Side-chain changes in an antibody Fv against a Cytophaga sorting-domain protein

The target is a secretion system C-terminal sorting domain-containing protein from Cytophaga, possibly a single domain of it.

Target sequence: MSISTSLGHFIDLQLFANSYQLVNIKVYNLIGEKKLSLWEELNKGENKISIDVSGLSKGTYRITISYLNEKLKEERFTLY

Starting Fv: VH: QVQLVESGGGVVQPGRSLRLSCAASGFVFSIKALHWIRQSPGKGLEWVAIIDLSIDKEYYADSVKGRFTISRDNSKNTLYLQMNSLRAEDTAVYYCAKQDYDRRRRTIFIDVWGQGTTVTVSS VL: DIQMTQSPSTLSTSVGDRVTITCRASQSVEKWLAWYQQKPGKAPKLLIYKASTLQSGVPSRFSGSGSGTEFTLTISSLQPDDFATYYCQQSDSGFTFGQGTKLEIK

A model of the two together, with the target as the first chain:
Amino acid sequence: MSISTSLGHFIDLQLFANSYQLVNIKVYNLIGEKKLSLWEELNKGENKISIDVSGLSKGTYRITISYLNEKLKEERFTLY
Amino acid sequence: QVQLVESGGGVVQPGRSLRLSCAASGFVFSIKALHWIRQSPGKGLEWVAIIDLSIDKEYYADSVKGRFTISRDNSKNTLYLQMNSLRAEDTAVYYCAKQDYDRRRRTIFIDVWGQGTTVTVSS
Amino acid sequence: DIQMTQSPSTLSTSVGDRVTITCRASQSVEKWLAWYQQKPGKAPKLLIYKASTLQSGVPSRFSGSGSGTEFTLTISSLQPDDFATYYCQQSDSGFTFGQGTKLEIK
Repeated sequence: MSISTSLGHFIDLQLFANSYQLVNIKVYNLIGEKKLSLWEELNKGENKISIDVSGLSKGTYRITISYLNEKLKEERFTLY
Repeated sequence: QVQLVESGGGVVQPGRSLRLSCAASGFVFSIKALHWIRQSPGKGLEWVAIIDLSIDKEYYADSVKGRFTISRDNSKNTLYLQMNSLRAEDTAVYYCAKQDYDRRRRTIFIDVWGQGTTVTVSS
Repeated sequence: DIQMTQSPSTLSTSVGDRVTITCRASQSVEKWLAWYQQKPGKAPKLLIYKASTLQSGVPSRFSGSGSGTEFTLTISSLQPDDFATYYCQQSDSGFTFGQGTKLEIK
């Protein structure tokens, strides 16, 4: 998984999936407060997912990709 | 029209086993997540298990983990719940239910339920 | 685990009344909340998902609102067909149902 910041208040996730699947994407601040939660559909192969983070303050965040409380991936990113 | 029809309920003694079936029609069975959800007077509605048919993964509520197994037969469009080591607190109406995904709103939801099948566990 | 608490447990009401049912989550579930209607001897029927999205075929007198920990289901003008038990359910972290609210004829 890789994360980049797009112009105009988005982050872009790049995710690989072995098959079609639904995932839950959550964003937390560093004190563990959940700031975003959404369900996203992944197709087989490479997936590019844009998430609107315009409502988030500057700072460092933790993003998790999970399914039914099984954490699949976790990364950090910083909004400047 | 999506239909889910449960069967296999009955009266059994504690410690025994029972297998529930859910016959599905009206949607592409192999790509949807399906749930078992039970309802009892004591605990109300309680989620039991899910199988995500697109990735062939299953998850269970802690109260049934190790005793219940969710499975499927794609050739018959049928979902199963194998219930072993049954206890009195497993007494409930058992529903199967279909999950869907709203792409525009980026959310899951449970859109269709079967009519249920009753399991009674008593001495 | 996320606990879902509905109020009231039972509501006596009349045809034509405006009805409001509340659901509170023990921690934020964002907007991942659904409402179901259940009549005796029948399965639950989905009314609303994502807090406020009306399911296809559900009458427009039903509406939902809220986010985070507080949610409401509103019936703007109660019809005879609306006497039933209503459940909320979160899907942010696992799946948890409220204990239900029974609407009874006054």

All structures and binding effects here come from computation, not measurement. Numbering is sequential along each chain. HC and LC mark the binder's heavy and light chains, and unlabelled residues belong to the target.

The site consists of strands and adjoining loops. In the starting model, CDR-H3 lies against L22 and the strand from L38 to E41, while CDR-H2 meets Y20, Q21, Y67, L68 and E70. The light chain reaches K26, K34, L36, S37, L38 and L68.

Round 1. Change: HC I108→D, in CDR-H3. Predicted verdict: strongly destabilizing for binding. The isoleucine packs against W39, whereas the aspartate variant yields no reliable pose, so its contacts cannot be read. A carboxylate is costly to strip of water and probably makes a poor partner for the indole ring. The isoleucine stays.

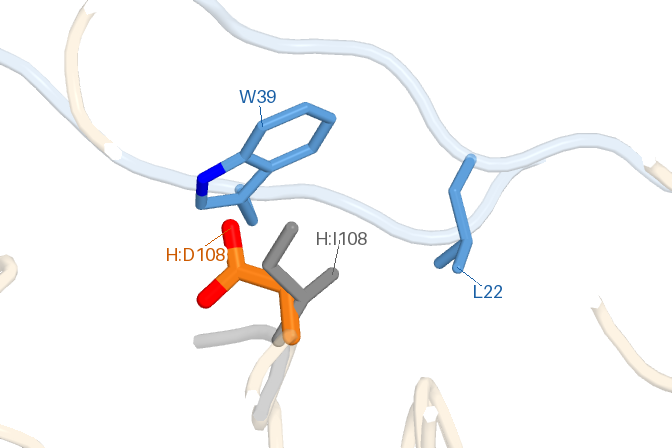
HC I108→D laid onto the earlier design's pose near L22 and W39, with the old side chain gray, the new one orange and target residues blue. Only one of the repeated predictions is pictured each time, with dashes for its possible hydrogen bonds; the discussion ignores those that don't recur across predictions.

Round 2. HC T107→M, in CDR-H3, is predicted to make the binder neither tighter nor looser than the best design so far. Both side chains only graze W39, so the extra length seems to find little use. LC E30 gains a hydrogen bond to the S37 backbone, without evident benefit. The starting design stays.

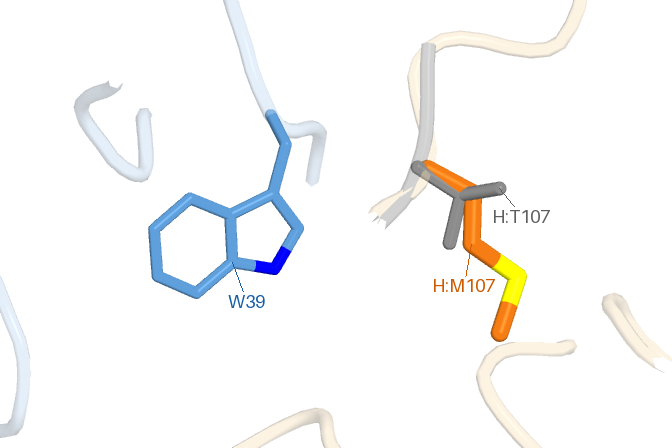
HC T107→M beside W39.

Round 3. With HC I55→M in CDR-H2, predicted association is on par with the best design so far. The isoleucine rests on Q21 and Y67, while methionine holds no steady contact, and HC D52 loses its hydrogen bond to Y67. These losses do not explain the unchanged outcome. The isoleucine stays.

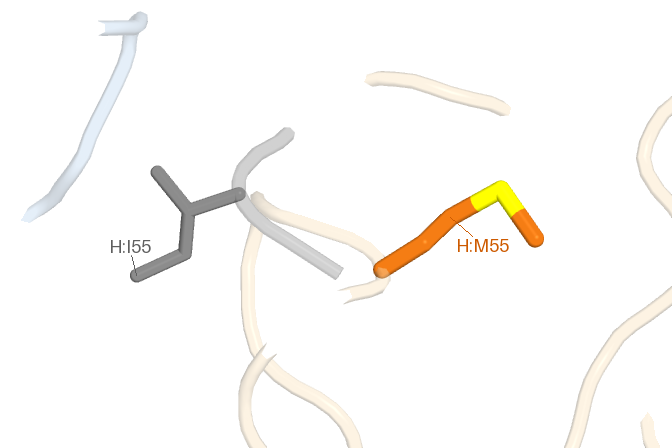
HC I55→M with the old binder laid onto the new pose, where no target residue is close enough to draw.

Round 4. Versus the best design so far, the LC S91→Y variant is predicted to be the stronger binder. This CDR-L3 serine hardly reaches W39, but tyrosine packs against it, and LC W32 now does too. HC R106 loses hydrogen bonds to the backbones of W39 and S50. Better aromatic coverage of the tryptophan appears to outweigh that loss, and LC Y91 is carried forward.

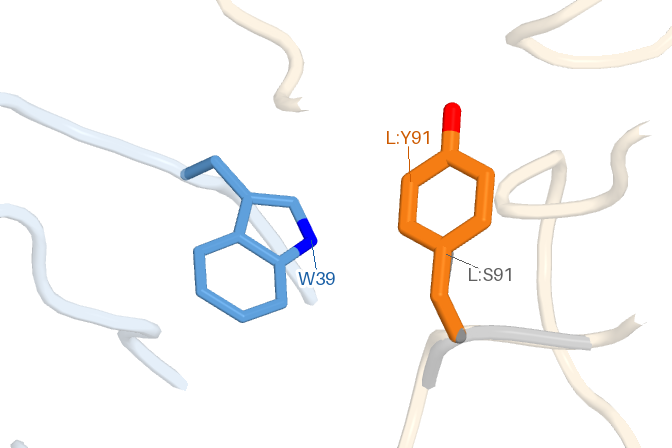
LC S91→Y beside W39.

Round 5. Change: HC Y101→E, in CDR-H3. Predicted verdict: destabilizing for binding. Tyrosine spans L22, W39, E40 and E41 and hydrogen-bonds to the W39 backbone. Glutamate keeps only L22 and brings negative charge toward two target glutamates, both plausible costs. New packing by HC K57 and HC R103 does not compensate, so the tyrosine stays.

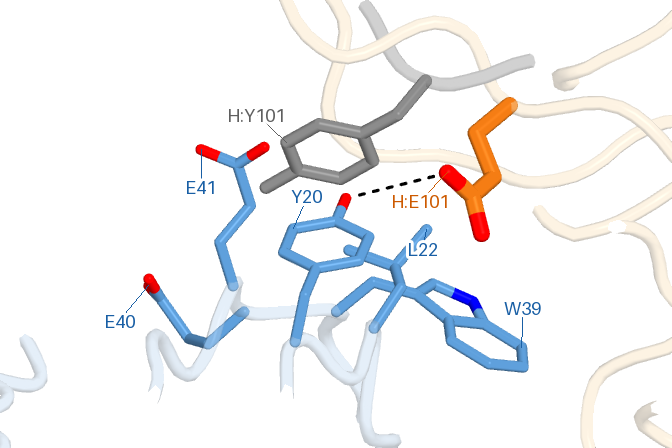
HC Y101→E among Y20, L22, W39, E40 and E41.

Round 6. LC D92→A, in CDR-L3, is expected to give a looser binder. The aspartate forms salt bridges with K26 and K34 and hydrogen-bonds to S37 and, through its backbone, to K26. Alanine keeps none of this, and the hydrogen bonds from LC S28 to K34 and from LC W32 to the S37 backbone also go. Although HC R106 recovers contacts, the acid seems needed to anchor this lysine-bearing patch, and it stays.

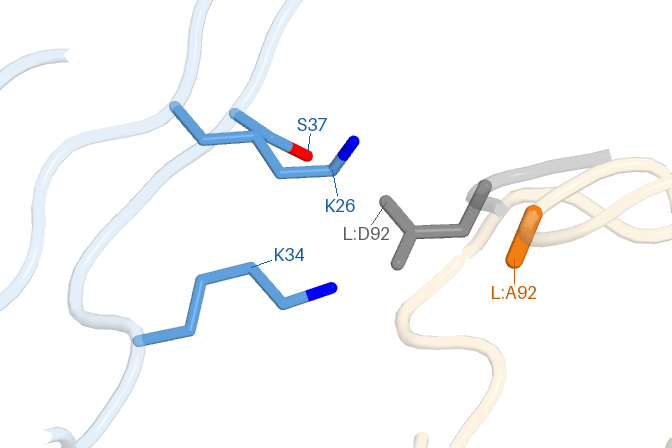
LC D92→A near K26, K34 and S37.

Round 7. For the binder carrying HC S54→T in CDR-H2, modelled association is level with the best design so far. Serine only brushes Y20 in the current model, and threonine does the same. The added methyl apparently neither fills a gap nor clashes. The serine stays.

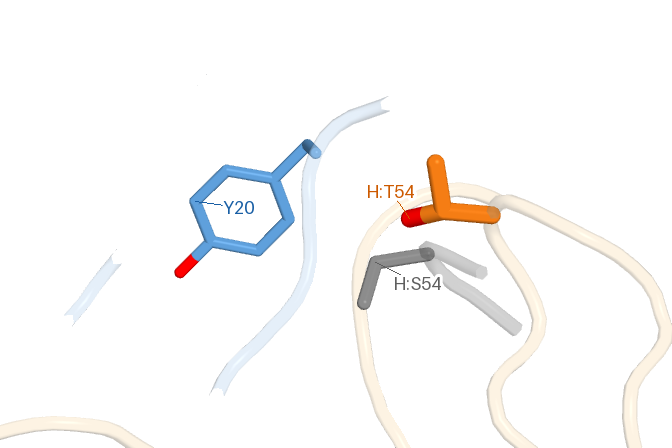
HC S54→T beside Y20.

Round 8. Against the best design so far, the LC G94→L variant is predicted to be the stronger binder. This CDR-L3 glycine makes only glancing contact with N69, whereas leucine packs on both L68 and N69. The gain plausibly comes from burying nonpolar surface against a target loop that glycine has no side chain to cover. LC L94 is carried forward with LC Y91.

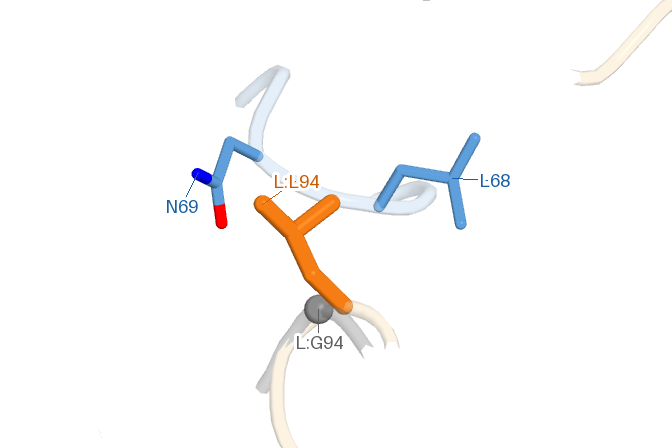
LC G94→L against L68 and N69.

Round 9. Change: HC K57→Y, in CDR-H2. Predicted verdict: destabilizing for binding. Lysine's salt bridge with E70 gives way to a hydrogen bond with it and packing on Y67, L68 and E70. HC Y59 loses its hold on Y67 and E70 and gains N69, while HC Y101 gains packing on W39. The new ring seems largely to take over its neighbor's role while sacrificing a charge pair. The lysine stays.

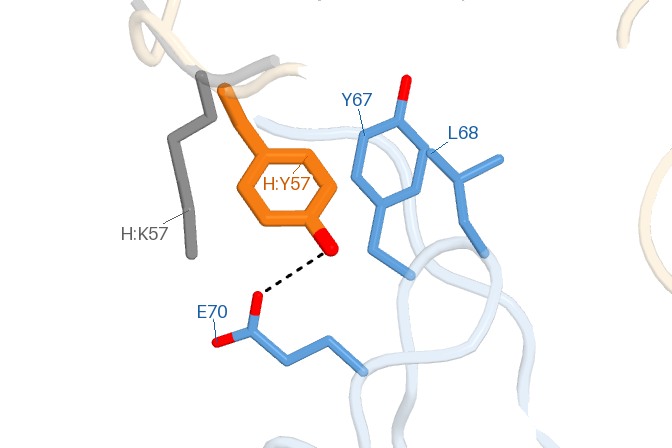
HC K57→Y near Y67, L68 and E70.

Round 10. HC R103→L, in CDR-H3, is predicted to make a much looser binder. Arginine packs against E41 and forms a salt bridge with it, while leucine scarcely touches it. A shorter, nonpolar side chain offers the carboxylate no partner, which probably accounts for the drop. The arginine stays.

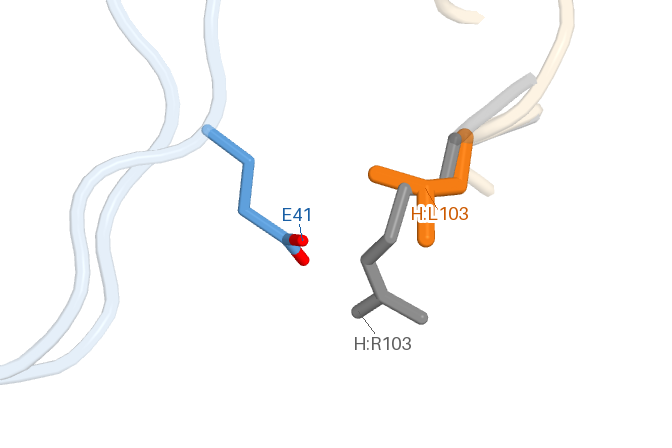
HC R103→L beside E41.

Round 11. With HC R103→Y, predicted association is disfavored relative to the best design so far, though less severely than with leucine. Tyrosine also makes minimal contact with E41, and HC Y59 loses its packing on E70. Together the two variants suggest that this position needs positive charge more than bulk. The arginine again stays.

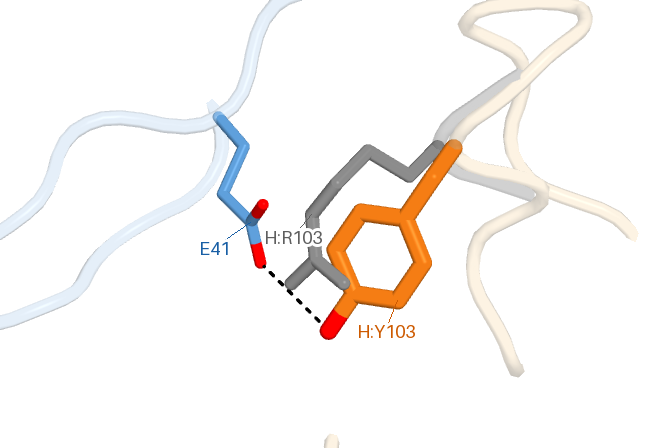
HC R103→Y beside E41.

Round 12. Versus the best design so far, HC Y59→I is expected to be the weaker binder. The CDR-H2 tyrosine packs on Y67, L68 and E70 and hydrogen-bonds to E70. Isoleucine still touches L68 and E70 but loses Y67 and the hydrogen bond. Pressing a purely nonpolar group against E70 may be the cost. The tyrosine stays.

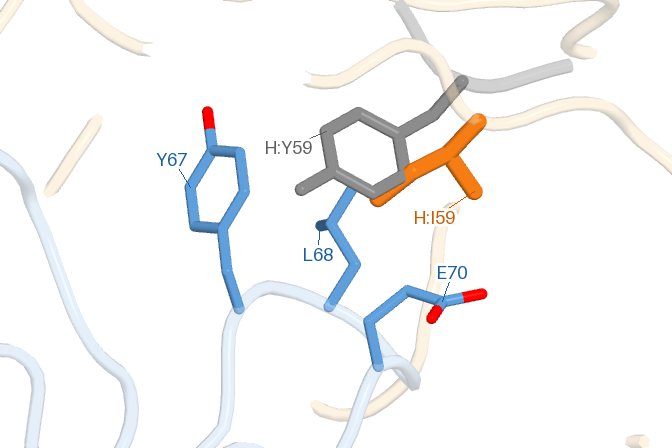
HC Y59→I near Y67, L68 and E70.

Round 13. Change: LC L94→N. Predicted verdict: destabilizing for binding. Asparagine keeps L68 but lets go of N69. Nearby, HC W47, HC I50 and HC Q99 gain contacts with L68 or Y67, while HC D52 and HC I55 lose contacts with Y67, and HC Y59 loses its hydrogen bond to E70. A polar amide probably suits L68 less well than leucine, which stays.

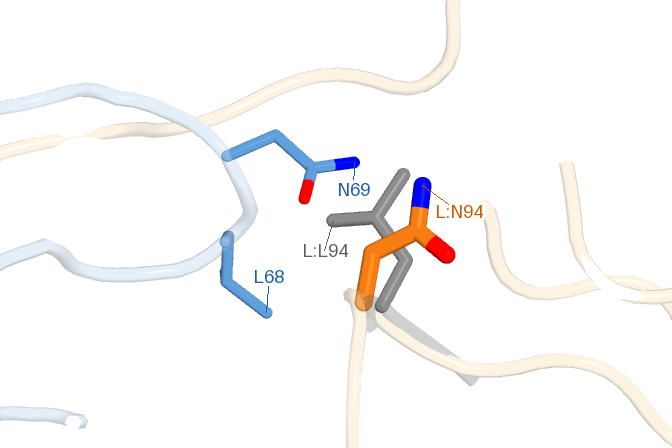
LC L94→N near L68 and N69.

Round 14. HC Y59→E leaves computed binding neither tighter nor looser. Glutamate gives up the tyrosine's contacts and merely skims L68 and N69. LC F95 also loses L68, but HC K57 now packs on L68 and E70, perhaps compensating. The contacts do not fully explain why glutamate is tolerated when isoleucine is not, and the ring evidently is not essential. With no gain, the tyrosine stays.

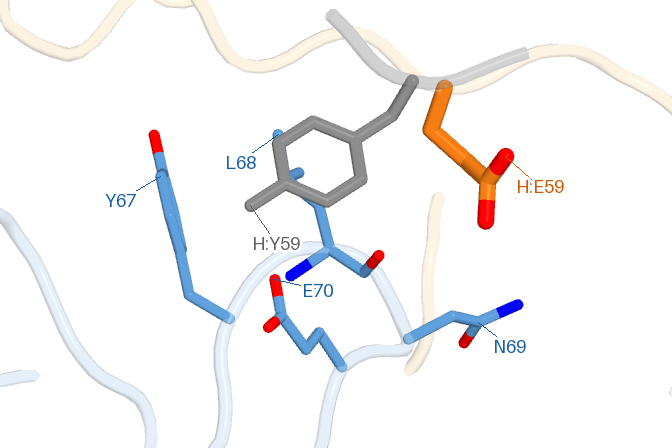
HC Y59→E near Y67, L68, N69 and E70.

Round 15. For the binder carrying LC L94→Y, modelled association is less favorable than for the best design so far. Tyrosine packs on L68 and N69 as leucine does, and HC S54 gains packing on Y20, so the contacts do not account for the decline. Given the glycine and asparagine results, a medium-sized aliphatic shape may simply fit best. The leucine stays.

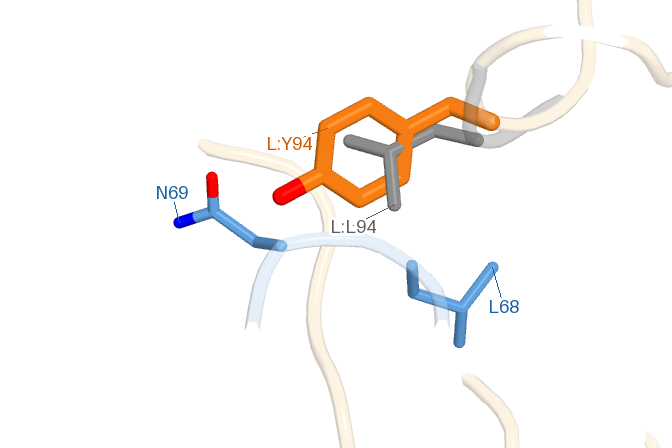
LC L94→Y against L68 and N69.

Round 16. Versus the best design so far, LC W32→N is predicted to be the stronger binder. The CDR-L1 tryptophan packs on S37, L38 and W39 and hydrogen-bonds to both the side chain and backbone of S37. Asparagine keeps just the side-chain bond. HC K32 and HC S54 gain packing on Y20 and HC Y101 on W39, while HC Y59 loses packing on E70. Removing bulk may let the heavy chain settle more favorably, though the local contacts alone do not explain the gain. LC N32 is kept.

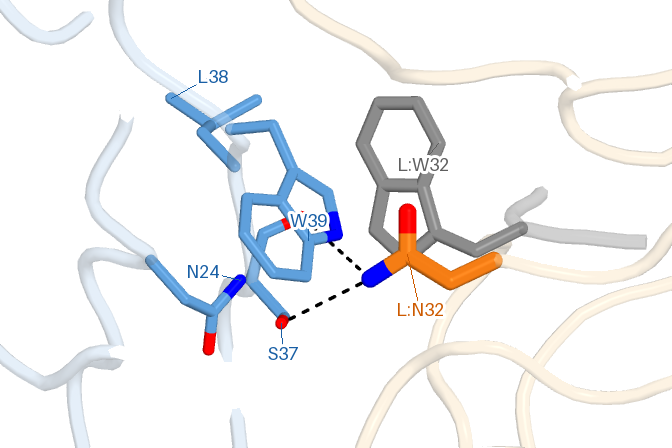
LC W32→N near N24, S37, L38 and W39.

The best design overall combines LC S91→Y, LC G94→L and LC W32→N with the original heavy chain. It is predicted to bind far better than the start, and its modelled interface is confident.

Final Fv: VH: QVQLVESGGGVVQPGRSLRLSCAASGFVFSIKALHWIRQSPGKGLEWVAIIDLSIDKEYYADSVKGRFTISRDNSKNTLYLQMNSLRAEDTAVYYCAKQDYDRRRRTIFIDVWGQGTTVTVSS VL: DIQMTQSPSTLSTSVGDRVTITCRASQSVEKNLAWYQQKPGKAPKLLIYKASTLQSGVPSRFSGSGSGTEFTLTISSLQPDDFATYYCQQYDSLFTFGQGTKLEIK

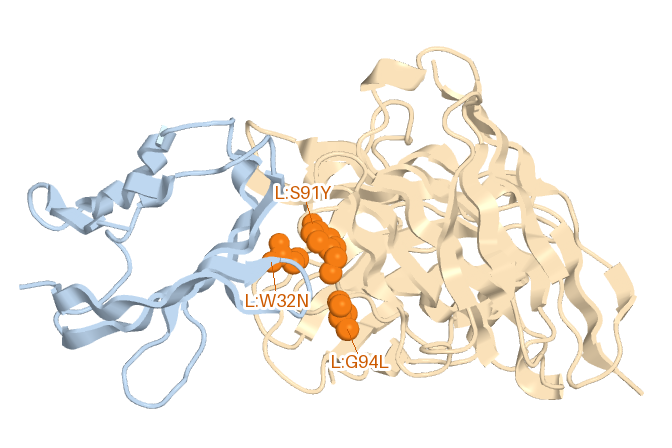
The final complex, with the target pale blue, the binder pale orange and side chains that differ from the start as orange spheres.

For this target, the predictions favor surrounding W39 with nonpolar and aromatic side chains: HC I108, HC Y101 and LC Y91. They also favor matched charges, with HC R103 at E41, HC K57 at E70 and LC D92 at K26 and K34. HC R106 pairs with E40 in the final model but is untested. The L68–N69 loop prefers leucine at LC 94, and S37 is better served by a small polar residue at LC 32 than by tryptophan. HC 54, HC 55 and HC 107 tolerate the changes tried, and HC 59 accepts tyrosine or glutamate but fares worse with isoleucine. The predictions argue against acids at HC 101 or HC 108, against trading salt bridges for neutral side chains, and against assuming that a larger residue or more contacts will improve predicted binding.